Reading side-chain substitutions in an antibody against a DUF4351 protein

The target was a DUF4351 domain-containing protein from Moorena: MEKGREWLLEVLRIRFEDVPRELVETINQIKEDSMLTMLHRQAITIASVEEFMVVVNQQLASGEQSSEESGT

The starting design was an antibody Fv, numbered sequentially along each chain: VH: EVQLVQSGAEVKKPGESLKISCKGSGYDFTRYGIGWVRQMPGKGLEWMGDIIEKFSLITYSEKFKVQVTISADKSISTAYLQWSSLKASDTAMYYCARNLSGWFLSATSVFAYWGQGTLVTVSS VL: DIVMTQTPLSLSVTPGQPASISCRSSQSLPDRLGNNALHWYLQKPGQSPQLLIYKASNRDSGVPDRFSGSGSGTDFTLKISRVEAEDVGVYYCSQSQPATRTFGQGTKVEIK

The predicted pose of the binder on its target:
């Protein structure tokens, strides 16, 4: 879990040079492995840190991890 | 000092359009969400929707998503609430409010600063 | 979608006495980050709402320490240790899950 957060932040820093502090703080609060895994996939391919933050907002809006897994 | 200043009271007839405004000052307008809250006469508070201008991210209450349009113009630090065709049931006080913390619609995305309200009266 | 139910809907308090307002949500309120997404607002007569308590128990800046919030899961409480004349108005609890925000019905607090 904490290594997952560290690696996500490292990918973002490599790709986007300047990672907003509020995004760092939000990532450090994520407790669900499935959310971190999804965000890792996005961080590798997403075009900008701004688009990544939209994805984070969409993930935070989802409350049902089991429903998402079964629906995808 | 953070301030949200709303446009003045409106008296309209059913079927007319309306766009009311909320101008933010004392902070970076693009970094914080603005929400809209309706209060019908003698009633409680109802969330209508939020906008985070930086991301063009707009979230509507299901009740209001076909009733109003939320938008913003970052060049003048102003959020808008707009009706294409007002109904008498739209008579209410409308508040804008800014989130406490920045870019996320999370538990820390709570309305810390409020505008003074815009009274909209729709009557024949 | 989350229904917020406040009790009582009206409360008449002798000055200097305590007051307690309950708020119950139809769903557990910790968000996906584990924060209690429950907040308290006061709307004084003729005024805009103002934030009192956020994330169940954190007082907003400038809010007197006679106001305190507690609770978790679905049951939350706002307490006023000693009600003053300036505390009259309608108190609302609210949830702020990212998909929706909802308010309780309000609790009108009056001085008797």
């Amino acid at each position: 879990m904490e290594k997952g957060r560290e690696w996500l932040l490292e990918v973002l820093r490599i790709r986007f040079e300047d990672v907003p502090r509020e995004l760092v703080e939000t990532i450090n609060q994520i407790k669900e492995d499935s959310m971190l895994t999804m965000l890792h996939r996005q961080a590798i391919t997403i075009a900008s840190v701004e688009e990544f933050m939209v994805v984070v907002n969409q993930q935070l809006a989802s409350g049902e991890q089991s429903s998402e897994e079964s629906g995808t | 000092e953070v301030q949200l200043v709303q446009s003045g009271a409106e008296v309209k007839k059913p079927g007319e359009s309306l766009k009311i405004s909320c101008k933010g000052s004392g902070y970076d307008f693009t970094r914080y969400g603005i929400g809209w809250v309706r209060q019908m006469p003698g009633k409680g508070l109802e969330w209508m929707g939020d906008i985070i201008e930086k991301f063009s991210l707009i979230t509507y209450s299901e009740k209001f998503k076909v009733q109003v349009t939320i938008s913003a113009d970052k060049s003048i630090s102003t959020a808008y609430l707009q009706w294409s065709s007002l109904k008498a049931s739209d008579t209410a006080m409308y508040y804008c409010a800014r989130n406490l913390s920045g870019w996320f619609l999370s538990a820390t995305s709570v309305f810390a600063y409020w505008g003074q309200g815009t009274l909209v009266t729709v009557s024949s | 979608d989350i229904v917020m139910t406040q009790t009582p809907l009206s409360l008449s308090v002798t000055p200097g006495q305590p007051a307690s307002i309950s708020c119950r949500s139809s769903q557990s309120l910790p968000d996906r980050l584990g924060n209690n997404a429950l907040h308290w607002y006061l709307q004084k007569p003729g005024q805009s709402p103002q934030l009192l308590i956020y994330k169940a128990s954190n007082r907003d800046s400038g809010v007197p320490d006679r106001f305190s919030g507690s609770g978790s899961g679905t049951d939350f409480t706002l307490k006023i240790s000693r009600v003053e004349a300036e505390d009259v108005g309608v108190y609302y609890c609210s949830q702020s899950q990212p998909a929706t925000r909802t308010f309780g019905q309000g609790t009108k607090v009056e001085i008797k």

All structures and outcomes described here came from computational predictions of the interface, and none was measured.

The first mutant carried light-chain R32L, in CDR-L1. Arg32 had formed a salt bridge with target Glu32, lain against Met35, Gln59, Leu60 and Gly63, and hydrogen-bonded to the backbone of Gln59 and Ser62. The mutant was predicted to bind more weakly than the starting design, which was retained. Leucine could not be placed reliably, but having neither a charge nor a side-chain donor, it presumably could not replace arginine's polar interactions.

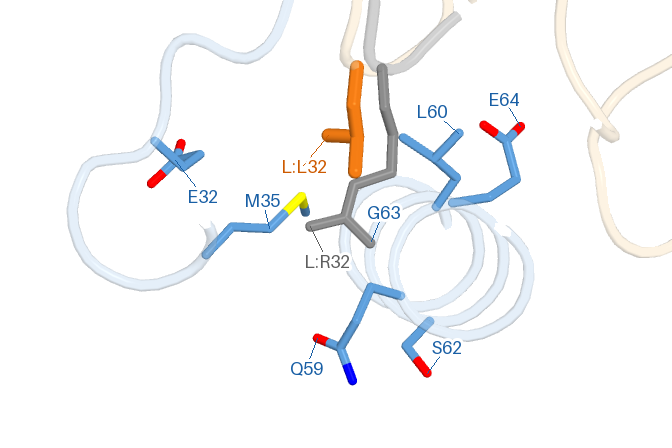
Light-chain R32L is shown with the old side chain in gray, the new one in orange, and target residues including Glu32, Met35 and Gln59 in blue. Only one of the repeated predictions is pictured each time, with dashes for its possible hydrogen bonds; the discussion ignores those that don't recur across predictions.

Light-chain P98G replaced a CDR-L3 proline that had rested on target Leu60 and Ala61. Predicted binding was tighter, and this became the best design so far. Glycine only grazed those residues, while light-chain Arg32 gained a hydrogen bond to target Gln59. Proline's ring restricts the backbone, so removing it may have let the loop and its neighbors settle more favorably.

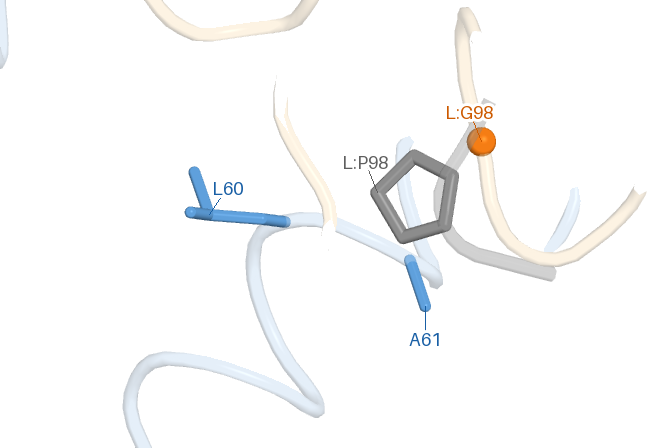
Light-chain P98G is shown beside target Leu60 and Ala61.

The next mutant combined heavy-chain T108L+V110P, in CDR-H3, with light-chain G98Y. Neither heavy-chain residue had touched the target consistently, and the glycine had only brushed target Leu60 and Ala61. The combination was predicted to bind more tightly, and all three substitutions were carried forward. In a shifted pose, light-chain Tyr98 lay against target Ala61, Ser62 and Gly63. Heavy-chain Leu108 met target Leu60 as heavy-chain Phe104 left it, and heavy-chain Trp103 reached target Val54. Heavy-chain Pro110 made no steady contact, and light-chain Arg32 lost its recently gained hydrogen bond. A broad ring can cover small residues well, and proline can stiffen a loop, but no single substitution could be credited.

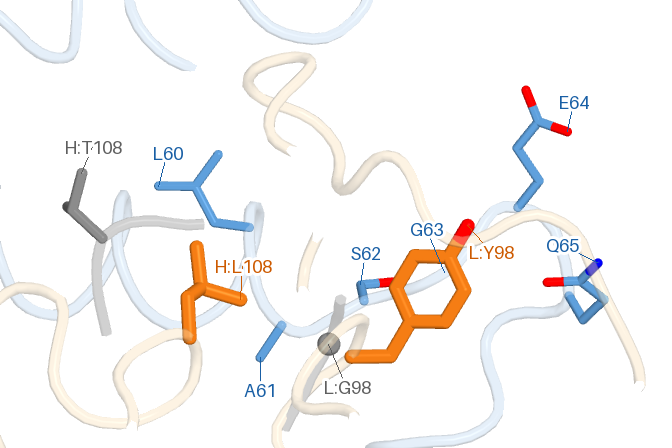
Light-chain G98Y and heavy-chain T108L are shown with the target stretch from Leu60 to Gln65.

Light-chain R32N exchanged the arginine that paired with target Glu32, touched Met35 and Leu60, and bonded to the Gln59 backbone. Relative to the best design so far, modelled binding weakened. Asparagine still touched target Met35 and Leu60 and hydrogen-bonded to the backbone of Gln59, Leu60 and Ser62, but the salt bridge was gone. Together with the leucine result, this suggested that a long, positively charged side chain offered something that neutral ones did not.

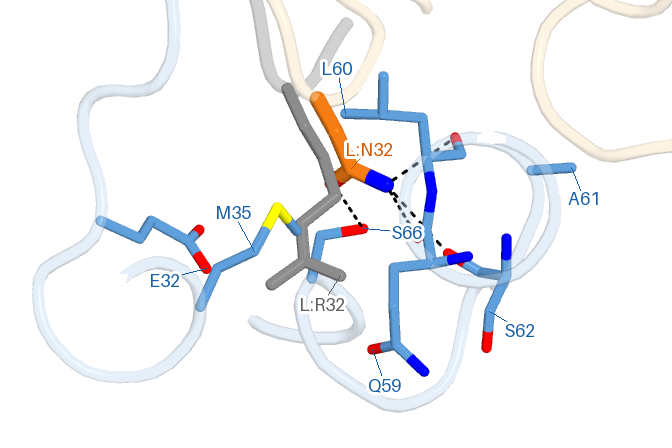
Light-chain R32N is shown among target Glu32, Met35, Gln59, Leu60 and Ser62.

Heavy-chain I52T was then joined with light-chain R32K+L33F. Heavy-chain Ile52, in CDR-H2, had just reached target Asn57. Light-chain Arg32 had held its salt bridge to target Glu32 and its nearby contacts, and light-chain Leu33 had sat against target Thr26, Gln29 and Leu60. This mutant was predicted to bind far more weakly and was set aside. No dependable pose emerged. Lysine keeps the charge but lacks arginine's flat array of hydrogen-bond donors, and phenylalanine is bulkier than leucine, so either might have disturbed CDR-L1, although the substitutions' effects could not be separated.

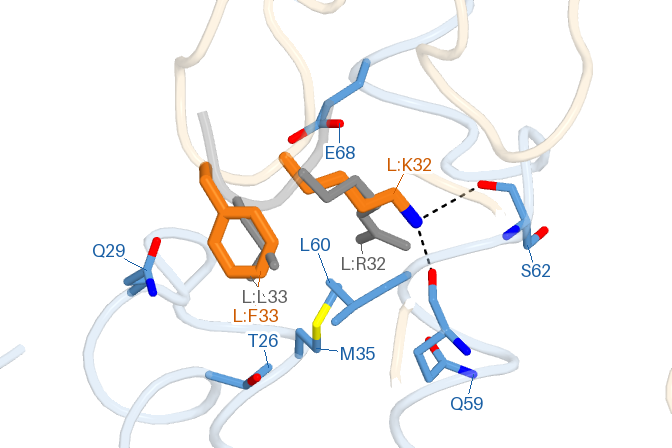
Light-chain R32K+L33F is shown with target Thr26, Gln29, Met35, Gln59 and Leu60.

Another mutant brought together heavy-chain F104M and light-chain R32H+A99W. Heavy-chain Phe104, in CDR-H3, had nestled among target Glu22, Leu23, Thr26, Met53 and Val56, all in helices. Light-chain Arg32 had paired with target Glu32, and light-chain Ala99 had touched target Ala61. The prediction was for much weaker binding, with too uncertain a structure to read contacts from. Losing the phenyl ring, replacing arginine with a mostly neutral histidine, or crowding the alanine's site could each have contributed.

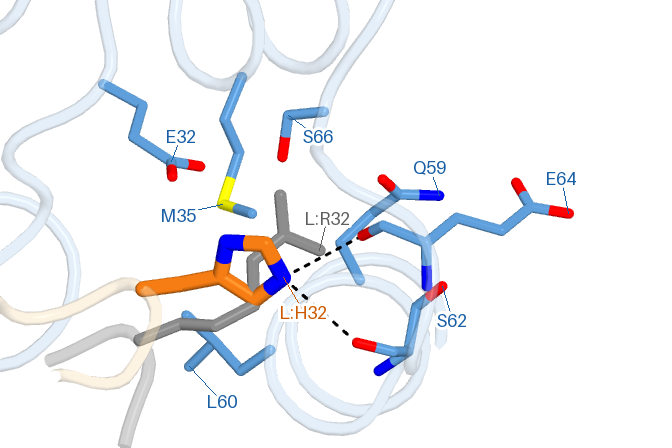
Light-chain R32H is shown near target Glu32, Met35, Gln59 and Leu60.

Heavy-chain F104L changed only the ring that lay between target Leu23 and Thr26 on one side and Met53 and Val56 on the other. It was predicted to bind far more weakly than the best design so far. Its pose was unresolved, but since leucine is also nonpolar, hydrophobicity alone appeared insufficient here.

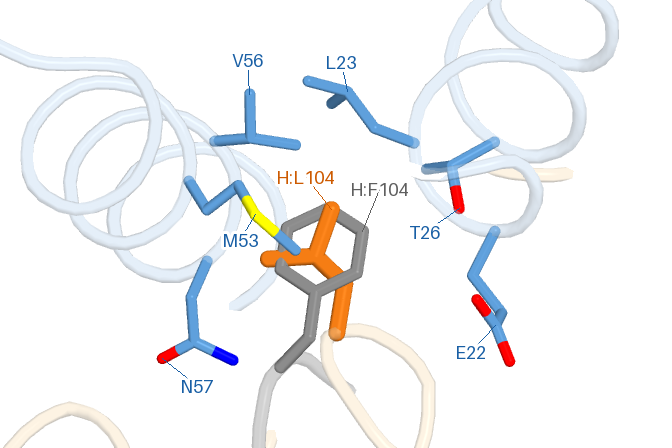
Heavy-chain F104L is shown with target Glu22, Leu23, Thr26, Met53, Val56 and Asn57.

Light-chain L33F, on its own, enlarged the CDR-L1 leucine that touched target Thr26, Gln29 and Leu60. Computed binding was weaker, so leucine stayed. The ring kept contact with target Thr26 and Leu60 and reached Ile30, but lost Gln29. A rigid, flat side chain probably matched this patch less well than the smaller leucine.

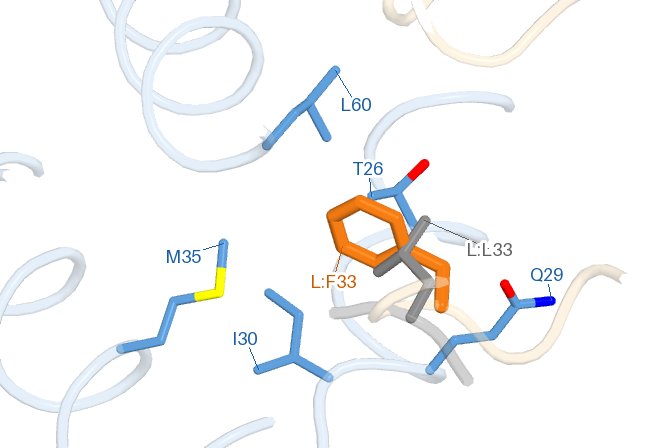
Light-chain L33F is shown beside target Thr26, Gln29, Ile30, Met35 and Leu60.

Heavy-chain F104Y added a hydroxyl to the ring surrounded by target Glu22, Leu23, Thr26, Met53 and Val56. Far weaker binding was predicted, and the tyrosine could not be positioned with confidence. One plausible reason was that this largely nonpolar site had neither room nor a well-placed partner for the hydroxyl, which is costly to bury without a hydrogen bond.

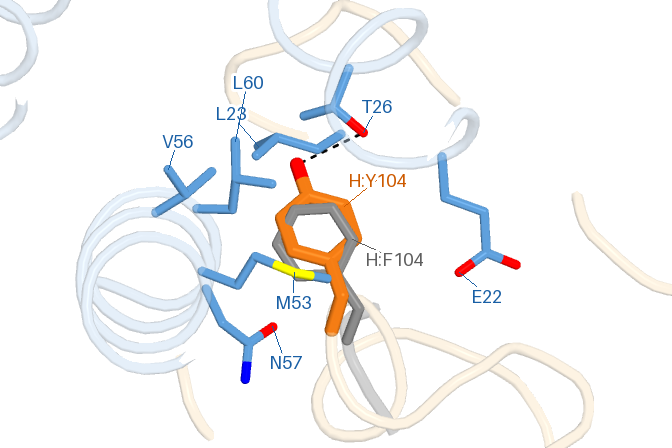
Heavy-chain F104Y is shown among target Leu23, Thr26, Met53, Val56 and Leu60.

In CDR-H2, heavy-chain F55R+L57I+T59G altered Phe55 and Leu57, which had both leaned on target Val54, along with heavy-chain Thr59, which had no lasting contact. The mutant was predicted to bind more weakly and was not kept. The arginine still touched target Val54, but the isoleucine did not. As the pose moved, heavy-chain Phe104 and Leu108 reached target Asn57 and Ala61, respectively, light-chain Arg32 traded its contact with target Leu60 for a hydrogen bond to Gln59, and light-chain Ala99 left target Ala61. Poorer nonpolar cover of target Val54 may have mattered, though the cause was not isolated.

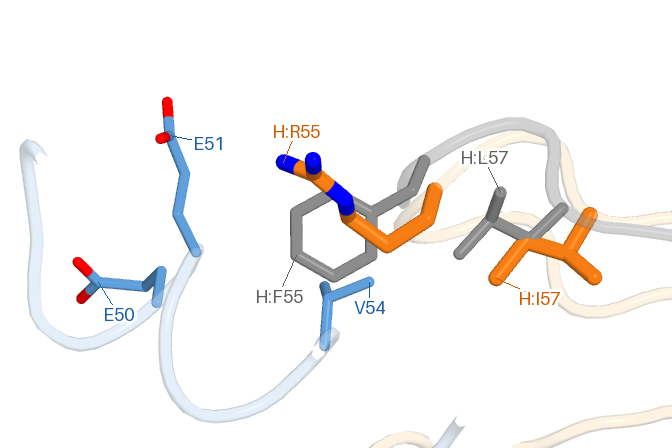
Heavy-chain F55R+L57I is shown with target Glu50, Glu51 and Val54.

Heavy-chain L108T put threonine back in place of the leucine that rested on target Leu60. This mutant was predicted to bind more tightly and became the best design so far. Threonine scarcely reached Leu60, but the rest of CDR-H3 engaged further: the backbone of heavy-chain Trp103 and the side chain of Ser106 hydrogen-bonded to target Asn57, and heavy-chain Leu105 met target Glu22. The smaller residue may have allowed the loop to seat better. The earlier three-substitution gain therefore probably owed more to light-chain G98Y, heavy-chain V110P or both.

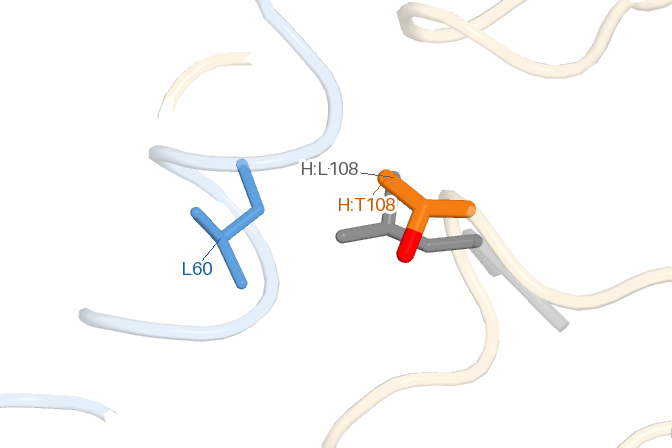
Heavy-chain L108T is shown next to target Leu60.

On that background came heavy-chain F104L+S106A with light-chain Y98G. Heavy-chain Phe104 had occupied its site between the helices, its backbone and the Ser106 side chain both bonding to target Asn57, while light-chain Tyr98 had covered target Ala61 and Gly63. Predicted binding weakened greatly. Leucine kept the backbone bond but lost target Thr26, alanine could not replace the serine's bond, and glycine made only glancing contacts. Heavy-chain Phe55, Trp103 and Leu105 also parted from target Glu50, Val54 and Glu22, respectively. Trimming these side chains together seemed to loosen the interface broadly.

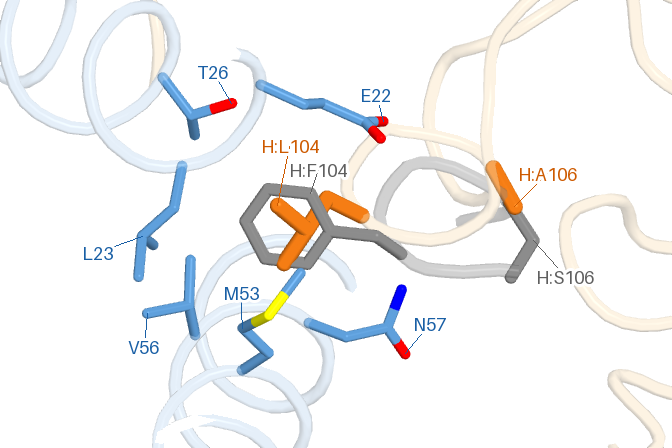
Heavy-chain F104L+S106A is shown with target Glu22, Leu23, Thr26, Met53, Val56 and Asn57.

Heavy-chain F104L was next made alone on the same background, where the ring touched target Glu22, Leu23, Thr26, Met53 and Val56. It too was predicted to bind far more weakly. Leucine lost target Thr26 and the backbone bond to Asn57. Heavy-chain Lys54 and Phe55 disengaged from target Glu50, and heavy-chain Leu105 from target Glu22, which instead formed a salt bridge with heavy-chain Arg31. This substitution thus sufficed for a large loss, perhaps because phenylalanine's exact shape both filled the site and positioned the neighboring loops.

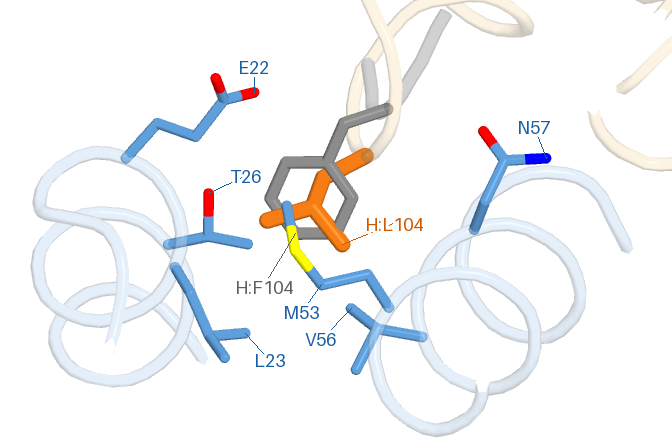
Heavy-chain F104L is shown amid target Glu22, Leu23, Thr26, Met53, Val56 and Asn57.

Light-chain L33I substituted an isomer for the leucine, which by then touched target Thr26, Gln29, Ile30 and Leu60. Binding was computed to be much weaker. Isoleucine no longer reached Thr26, and heavy-chain Phe104 and Ser106 lost their bonds to target Asn57. Light-chain Arg32 gave up its bond to the target Gln59 backbone and gained a backbone-to-backbone bond with target Lys31. Isoleucine branches closer to the main chain, and as with phenylalanine here, a mismatch of shape was the likely cause.

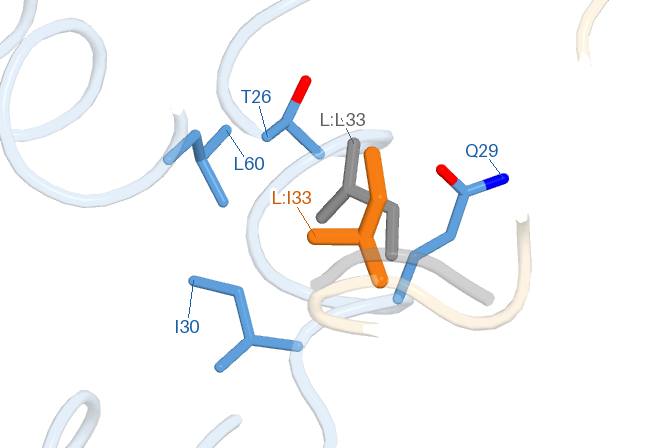
Light-chain L33I is shown beside target Thr26, Gln29, Ile30 and Leu60.

Heavy-chain F104R put a charged side chain in place of the ring contacting target Glu22, Leu23, Thr26, Met53 and Val56. The mutant was predicted to bind far more weakly, and no trustworthy arrangement was found. Despite the nearby glutamate, burying a charge among the nonpolar residues was probably unfavorable, as was losing the ring's fit.

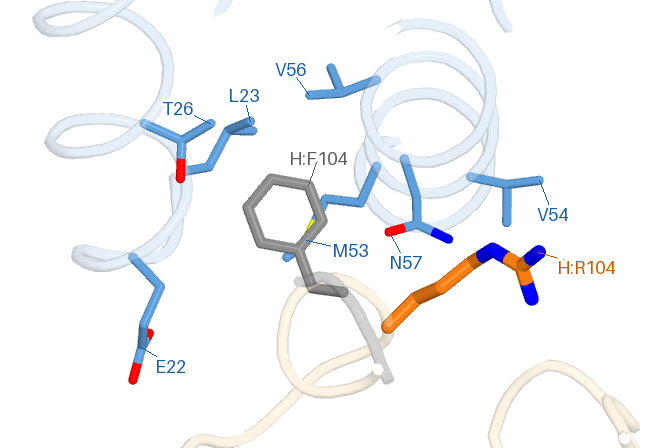
Heavy-chain F104R is shown with target Glu22, Leu23, Thr26, Met53 and Val56.

Heavy-chain F55R, alone, replaced the CDR-H2 ring that now lay on target Glu50 and Val54. Much weaker binding was predicted than for the best design so far. Arginine kept Val54, lost Glu50 despite their opposite charges, and hydrogen-bonded to target Asn57, while heavy-chain Ser106 lost its own bond to that residue. Both mutants with this arginine suggested that a nonpolar ring suited the helix surface better, and disruption around Asn57 may have added to the cost here.

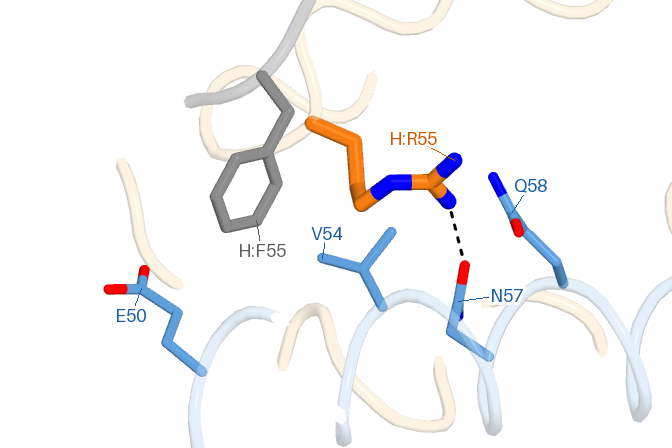
Heavy-chain F55R is shown near target Glu50, Val54, Asn57 and Gln58.

The best design overall was the one obtained with heavy-chain L108T. It differed from the start only by heavy-chain V110P and light-chain P98Y, had a confidently modelled interface, and was predicted to bind far more tightly than the starting design.

Its sequence was: VH: EVQLVQSGAEVKKPGESLKISCKGSGYDFTRYGIGWVRQMPGKGLEWMGDIIEKFSLITYSEKFKVQVTISADKSISTAYLQWSSLKASDTAMYYCARNLSGWFLSATSPFAYWGQGTLVTVSS VL: DIVMTQTPLSLSVTPGQPASISCRSSQSLPDRLGNNALHWYLQKPGQSPQLLIYKASNRDSGVPDRFSGSGSGTDFTLKISRVEAEDVGVYYCSQSQYATRTFGQGTKVEIK

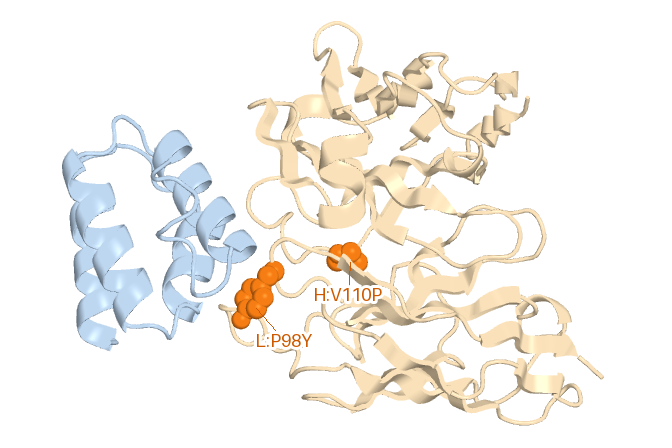
The whole final complex is shown with the target in pale blue, the binder in pale orange, and the side chains of heavy-chain V110P and light-chain P98Y as orange spheres.

Taken together, the predictions favored closely fitted nonpolar side chains against the target's helices. Heavy-chain position 104 called for phenylalanine among target Leu23, Thr26, Met53 and Val56, with leucine, tyrosine and arginine all strongly disfavored. Light-chain position 33 called for leucine over isoleucine or phenylalanine, and heavy-chain position 55 for phenylalanine over arginine beside target Val54.

Around that core, the favored design paired light-chain Arg32 with target Glu32 and heavy-chain Lys54 with target Glu50, and offered target Asn57 hydrogen bonds from the CDR-H3 backbone and heavy-chain Ser106, although the lysine and serine were never varied alone. The predictions also preferred threonine to leucine at heavy-chain 108, and favored tyrosine at light-chain 98 in combination with proline at heavy-chain 110. They argued against proline at light-chain 98, neutral replacements for light-chain Arg32, and extra local contact gained at the expense of the bonds to target Asn57.